Designing a nanobody against ArsN2

The target is ArsN2, an arsenic resistance N-acetyltransferase from Halobacteria. Its site combines helices and loops, with exposed backbone, hydrophobic patches and several arginines.

Target sequence: MSGVSLSLQRADEETIGYVETLLERNGLPSSDVRAGAGRFYVGYDRGERVGVGGIEIYDTEGLLRSVVVERGARENGFGTALCEALERTARDNGVETLYLLTTTASEFFENLGYETIERDAVPEAIRRTTEFADLCPTTATCLRKSI

Starting nanobody: QVQLQESGGGLVQAGGSLRLSCAASERTFDLHVMGWFRQGPGKEREFAAAIVSLNGRTYYADSVKGRFTISRDNDKNTVYLQMNSLKPDDTAVYYCAAGDGFLGVDIEDAEDYDYWGQGTQVTVSS

Predicted starting complex, target first:
């Protein structure tokens, strides 16, 4: 459990550019941030931006995507805090199960209670998303968590 | 730990071409990004090119755009840098680098790359 306090705010007209820039600089898709299906959030530690993340909601199933922590915050528990805040936000919006794809962070998410699953176990609505459609099954691990 | 080994450096005349290779000890899919940095005589190390494993997106420094092409061969765990239209200013030690990408890697920032090769010299004569 993280000892770090983090506030999460939905990106707006003044902060959506930060989301796009951070995703772009980290090699992640940013073209669907403004007009896509996702809700994007900025994480703050005492007024300082520490990262971003996105949620797509399909009834009780959600997709967690585009989680990036600023370099200076990565070793201070903000990754955990950011993901936990995003999970709470998804739960508050009626999501019961979160899904995600990762190539490099499966152990991190497993430690947060996610379990590895086969692509076929992912709901069709989630599999048709831009995030899932743009990723090769051989390069990404599918994970899920009941929240 | 990931070990990176560069090869393909050498001497080439201006206008010529050279292909660098970087063999990785682990599958390139397990690394968020692999890239090339270079350090010319009396200069600081600078970003040249990178390729992101997840989506294959490529990044290039302005100084090499249109002349250099980064690519990968996942079966060989190897990333390549095809360098065309070489100029004397391209003379440098070229370093292969890889970033784990755990919750973020600034693609053009050398400090975000976790693994580095020992470098291969490229010399472009006029």
């Amino acid at each position: 459990m993280s000892g770090v306090s983090l506030s999460l705010q939905r990106a707006d007209e003044e902060t959506i550019g930060y989301v796009e820039t951070l995703l772009e600089r980290n090699g992640l898709p940013s073209s669907d941030v403004r007009a896509g299906a996702g809700r994007f959030y900025v994480g703050y530690d005492r007024g300082e931006r520490v990262g971003v993340g996105g949620i797509e909601i399909y009834d009780t199933e959600g997709l967690l995507r585009s989680v990036v922590v600023e370099r200076g915050a990565r070793e201070n528990g903000f990754g955990t805090a950011l993901c936990e805040a995003l999970e709470r936000t998804a739960r508050d919006n009626g999501v019961e199960t979160l899904y995600l794809l990762t190539t490099t962070a499966s152990e991190f998410f497993e430690n947060l209670g996610y379990e590895t699953i086969e692509r076929d176990a992912v709901p069709e609505a989630i599999r048709r998303t831009t995030e899932f459609a743009d990723l090769c099954p051989t390069t990404a691990t599918c994970l899920r968590k009941s929240i | 730990q990931v070990q990176l080994q560069e090869s393909g450096g050498g001497l080439v005349q201006a206008g010529g071409s050279l292909r660098l290779s970087c063999a990785a000890s682990e599958r390139t899919f397990d690394l968020h990004v692999m890239g090339w940095f270079r350090q010319g005589p009396g200069k600081e190390r600078e970003f040249a090119a990178a390729i992101v494993s997840l989506n294959g997106r490529t990044y290039y420094a302005d100084s090499v755009k249109g002349r250099f092409t980064i690519s990968r061969d996942n079966d060989k765990n190897t990333v390549y840098l095809q360098m065309n239209s070489l100029k004397p200013d391209d003379t440098a030690v070229y370093y292969c680098a890889a970033g784990d990408g755990f919750l973020g890697v600034d693609i053009e920032d050398a400090e975000d790359y976790d693994y580095w090769g020992q470098g291969t010299q490229v010399t472009v004569s006029s």

Numbering runs sequentially along each chain, not by an antibody scheme. All structures and binding outcomes here are computed predictions, not assay results. Mutations are always in the binder, and each variant builds on the best design so far.

1. Swapped into the starting design, F29->D, V52->T, N55->G and R57->L boost predicted binding. In CDR2, L57 trades a salt bridge with target E24 for hydrophobic contact with target L28 and P29, while G55 gains a backbone hydrogen bond to target L135. Binder T52 still meets target G27, and binder D29 hydrogen-bonds to target T139. A snugger CDR2 may explain the gain. All four carry forward.

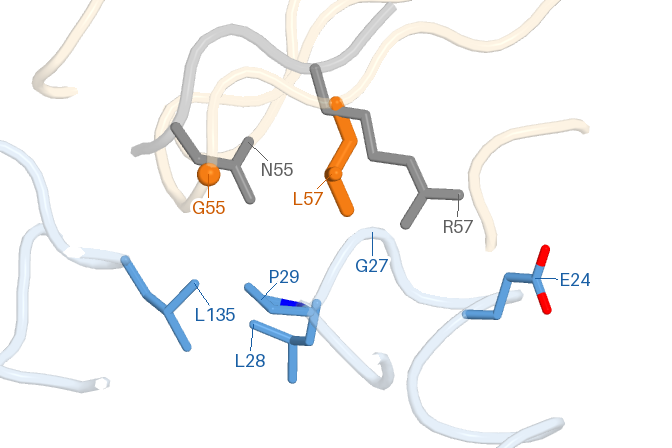
R57->L and N55->G near target E24, L28, P29 and L135, with old side chains gray, new ones orange and target residues blue. Only one of the repeated predictions is pictured each time, with dashes for its possible hydrogen bonds; a bond that most other predictions lack is treated as absent in the text.

2. The Y59->F, D112->E form is predicted to perform far worse than the best design so far. Binder E112 keeps the salt bridges to target R71 and R74. F59 still rests against target E24 and G27 but lacks the hydroxyl that bonded to E24's backbone, making it the likelier culprit.

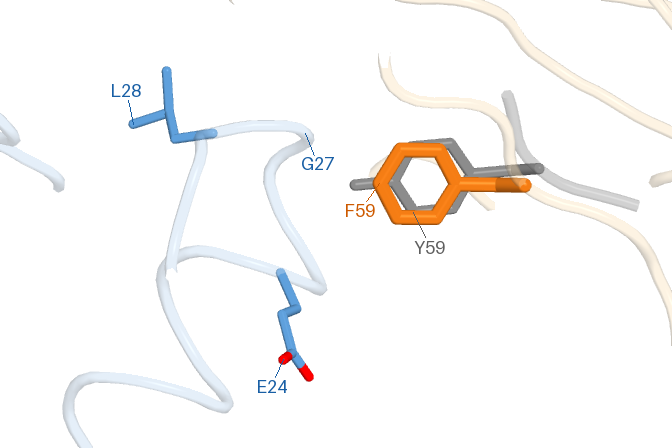
Y59->F near target E24, G27 and L28.

3. With T52->Q, L54->G, Y59->F and V105->I, the nanobody is expected to associate far less readily. No reliable binding geometry emerges. Glycine removes the side chain that covered target L28, P29, L135 and C136, and the binder's Y59 hydroxyl is missing again. Either could matter.

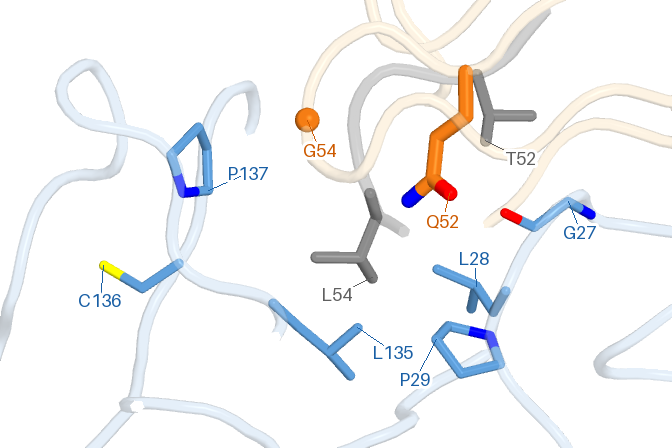
L54->G and T52->Q near target G27, L28, P29 and L135.

4. If we introduce T52->L, D100->Y, F102->V and D106->Q, we see much looser predicted binding. The model cannot settle on a placement. Three mutations alter CDR3 where it touched target T104, A105, F108, R25 and N26, and their effects cannot be separated.

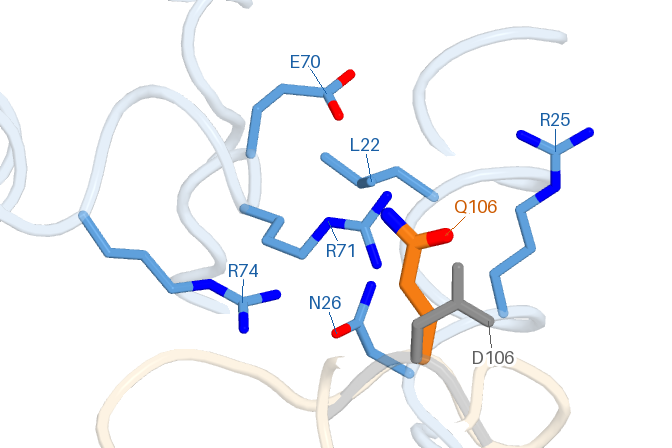
D106->Q near target R25, N26 and R74.

5. Predicted engagement wanes with G55->F, F102->Y, I107->L and E111->Y. Binder F55 reaches target P29, E131 and L135 but gives up glycine's backbone bond, and neighboring L54 slips off target L28 and P29. Y111 forfeits a salt bridge to target R71. These losses may outweigh the added contacts of binder Y102 with target T104 and binder L107 with target R25.

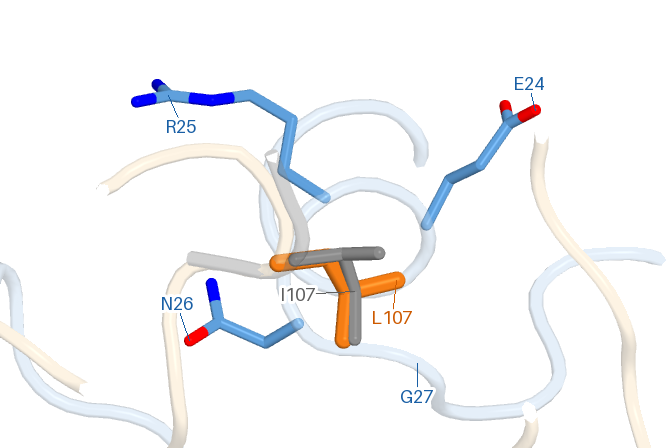
I107->L near target R25, N26 and G27.

6. Together, Y59->D, L103->F, I107->F and D109->S severely impair predicted binding. The complex is too uncertain to read. Serine cannot keep the salt bridge to target R71, and aspartate puts a negative charge where binder Y59 met target E24. The two new phenylalanines cannot be judged separately.

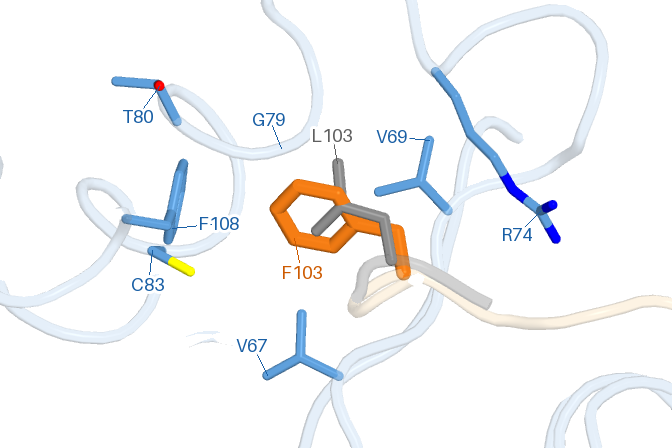
L103->F near target V69, R74, G79 and F108.

7. The D29->N, H32->I, L57->F, G104->W form fares far worse in the prediction and has no dependable placement. Isoleucine cannot make binder H32's side-chain hydrogen bond to the backbone of target N26. Tryptophan may also crowd the spot where binder G104's backbone bonded to target R74.

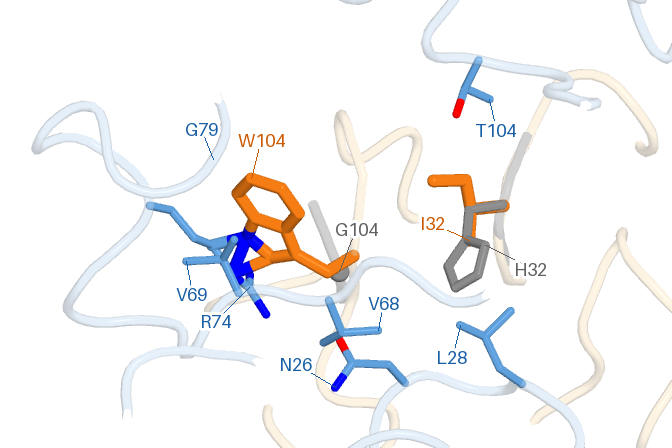
G104->W and H32->I near target N26, L28 and R74.

8. With L54->I and L103->F, the nanobody is predicted to associate more readily. Binder I54 keeps leucine's contacts. Binder F103 retains the backbone bond to target V69 and lies against V69, R74, G79 and F108, now reaching V67 too, though a backbone bond to R74 goes. The ring plausibly fills this largely hydrophobic pocket better, so variant 6 probably suffered from its other mutations. Both changes carry forward.

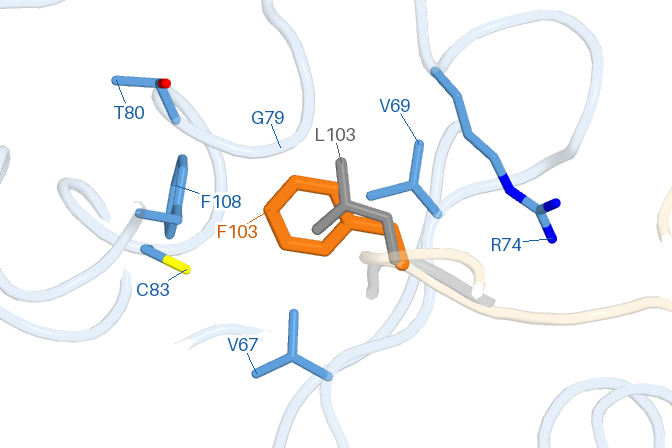
L103->F near target V67, V69, G79 and F108.

9. Introducing L57->V and D112->Y gives much looser predicted binding, with no trustworthy arrangement. Tyrosine removes the charge that paired with target R71 and R74, and the shorter valine may fall short of target L28 and P29.

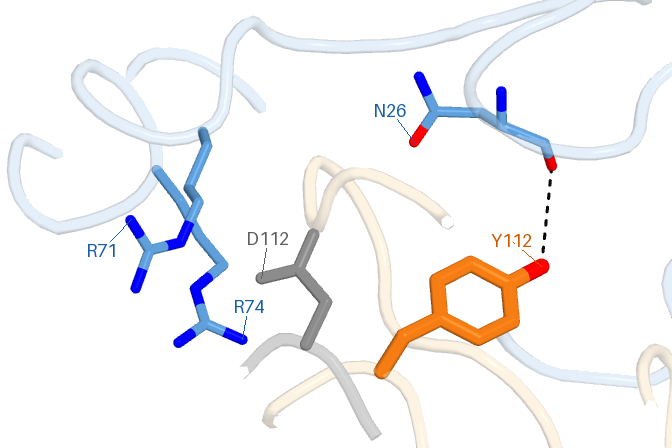
D112->Y near target N26, R71 and R74.

10. Predicted engagement intensifies with D30->S, F102->I, D106->G and D112->E. Binder I102 touches target T104 as well as A105 and F108, and G106 keeps its backbone bond to target N26. Binder S30 loses a hydrogen bond to target T139, which binder R27 now contacts. The source of the gain is unclear, but E112 preserves both arginine salt bridges, further implicating Y59->F in variant 2. All four carry forward.

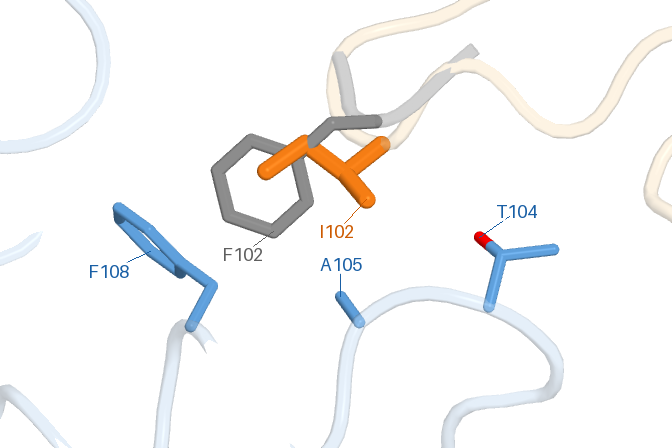
F102->I near target T104, A105 and F108.

11. Swapping in S53->N, I54->S, Y59->L and V105->L sharply weakens predicted binding and leaves the complex unresolved. Small, polar serine seems a poor substitute for binder I54 against target L28, P29 and L135. Binder S53's hydrogen bond to target T103 is also at risk, and leucine lacks Y59's hydroxyl.

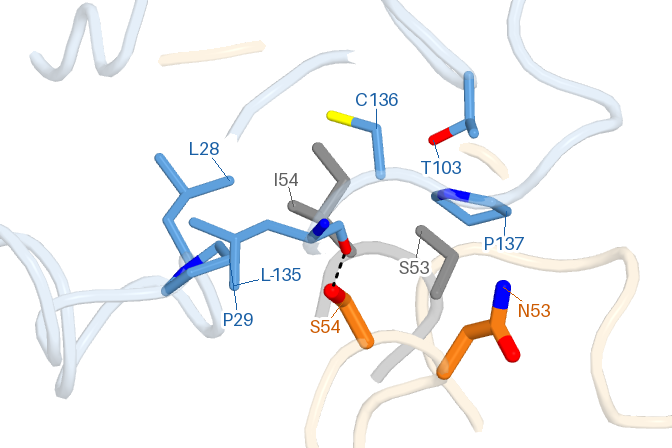
I54->S and S53->N near target L28, P29, T103 and L135.

12. The G55->W, F103->D, G104->N, E112->W form is predicted to perform far worse. Without a credible placement, we can only infer why. Aspartate puts a charge where binder F103 filled a hydrophobic pocket, E112's salt bridges become impossible, and two glycines that bonded to the target through their backbones gain side chains.

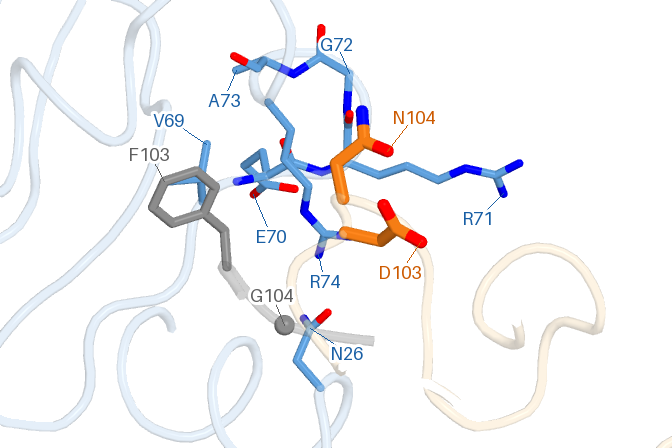
F103->D and G104->N, overlaid on the earlier design's pose, near target V69, R71 and R74.

13. With S30->E and S53->I, the nanobody is expected to associate far less readily, and its position becomes uncertain. Binder S30 only grazed the target, whereas S53 hydrogen-bonded to target T103. Replacing that small hydroxyl side chain with a branched hydrocarbon is the more obvious suspect.

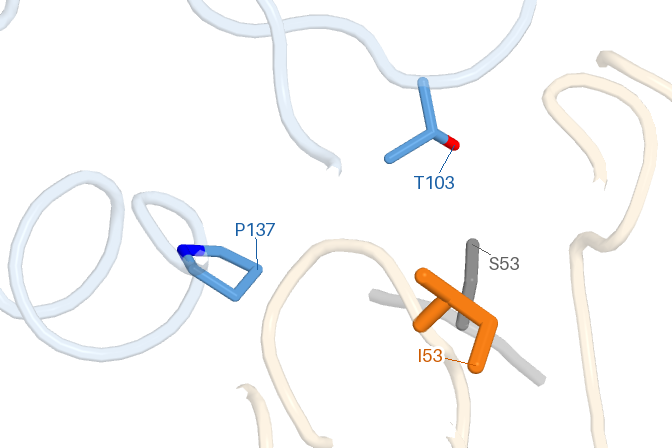
S53->I near target T103 and P137.

14. If we introduce R27->A and Y59->R, we see looser predicted binding. Binder A27 nearly loses touch with target T139. R59 still hydrogen-bonds to the backbone of target E24 but loses tyrosine's close fit against E24 and G27. Alongside variant 2, this suggests that both the ring and the hydroxyl matter.

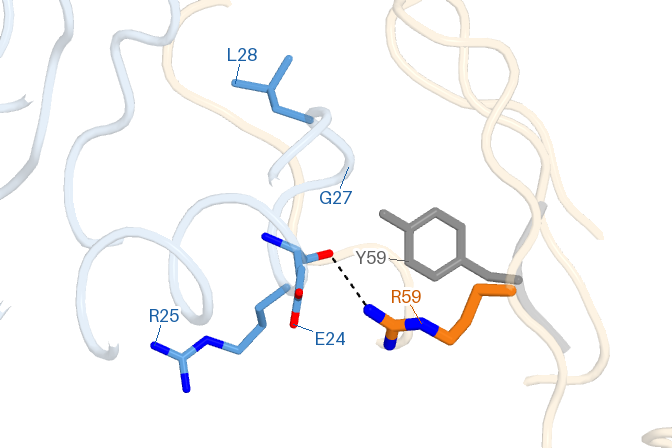
Y59->R near target E24, R25 and G27.

15. Predicted engagement drops steeply with I107->E and E112->L, and no convincing complex forms. Glutamate brings a charge to where binder I107 nestled against target N26 and G27, while leucine removes the charge facing target R71 and R74. Both look like chemical mismatches.

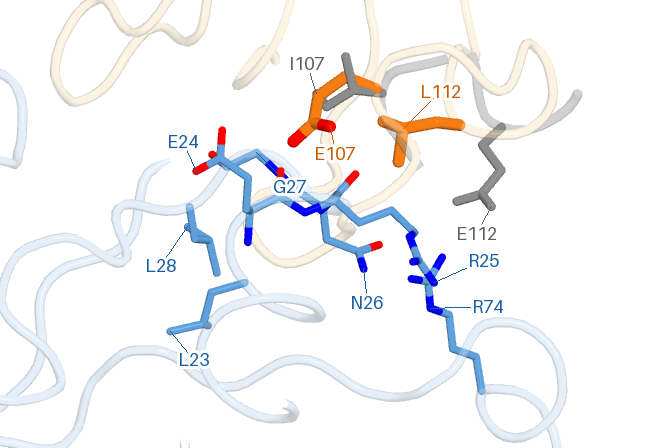
I107->E and E112->L, overlaid on the earlier design's pose, near target R25, N26, G27 and R74.

16. Combined, H32->F, S53->M, Y59->H and V105->F greatly impair predicted binding. The model finds no firm placement. The first three replace binder side chains that hydrogen-bonded to target N26, T103 and E24, respectively, so several polar anchors may fail at once.

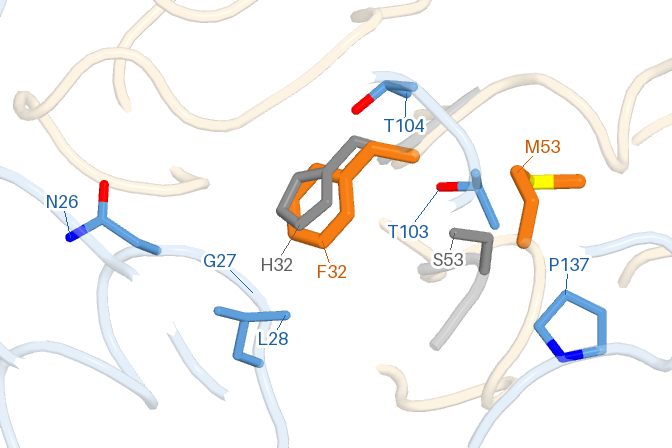
H32->F and S53->M, overlaid on the earlier design's pose, near target N26, L28 and T103.

17. The S53->G, G106->N form performs worse in the prediction. Binder N106 keeps the backbone bond to target N26 and adds contact with R25. However, G53 cannot make serine's hydrogen bond to target T103, and binder D29 loses its bond to target T139. The lost bonds probably outweigh the added contact.

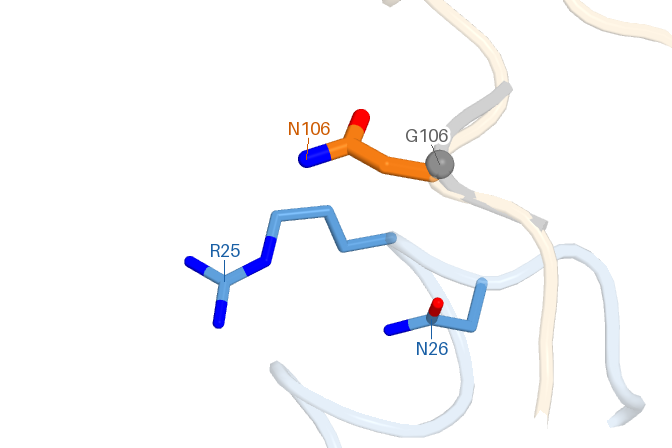
G106->N near target R25 and N26.

The best design overall is variant 10, which also carries the mutations of variants 1 and 8. It is predicted to bind far better than the starting nanobody, with a confidently modelled interface.

Final sequence: QVQLQESGGGLVQAGGSLRLSCAASERTDSLHVMGWFRQGPGKEREFAAAITSIGGLTYYADSVKGRFTISRDNDKNTVYLQMNSLKPDDTAVYYCAAGDGIFGVGIEDAEEYDYWGQGTQVTVSS

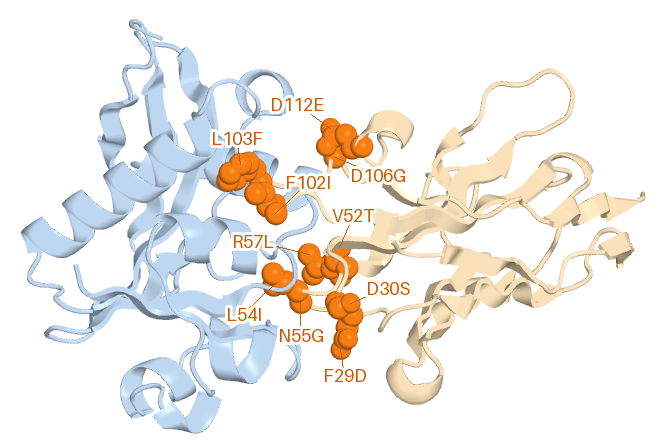
The final complex, with the target pale blue, the binder pale orange and side chains that differ from the start as orange spheres.

So what does this target want? Mutations came in groups, so each preference is an inference, but the predictions favor hydrophobic side chains in three areas. Binder I54 and L57 cover target L28 and P29, with I54 extending to L135 and C136. Binder I102 and F103 flank target F108, with F103 in the pocket by V69. Binder I107 lies against target N26 and G27.

Around these, the predictions favor precise polar contacts: binder Y59 to the backbone of target E24, binder H32 to the backbone of target N26, and binder S53 to target T103. Acidic side chains at binder 109 and 112 suit target R71 and, for 112, R74. Glycines at binder 55 and 104 appear to let the backbone approach closely enough to hydrogen-bond.

The predictions argue against replacing binder Y59 or S53, shrinking the side chain at 54, placing charge at 103 or 107, removing it at 112, or adding bulk at 55 and 104.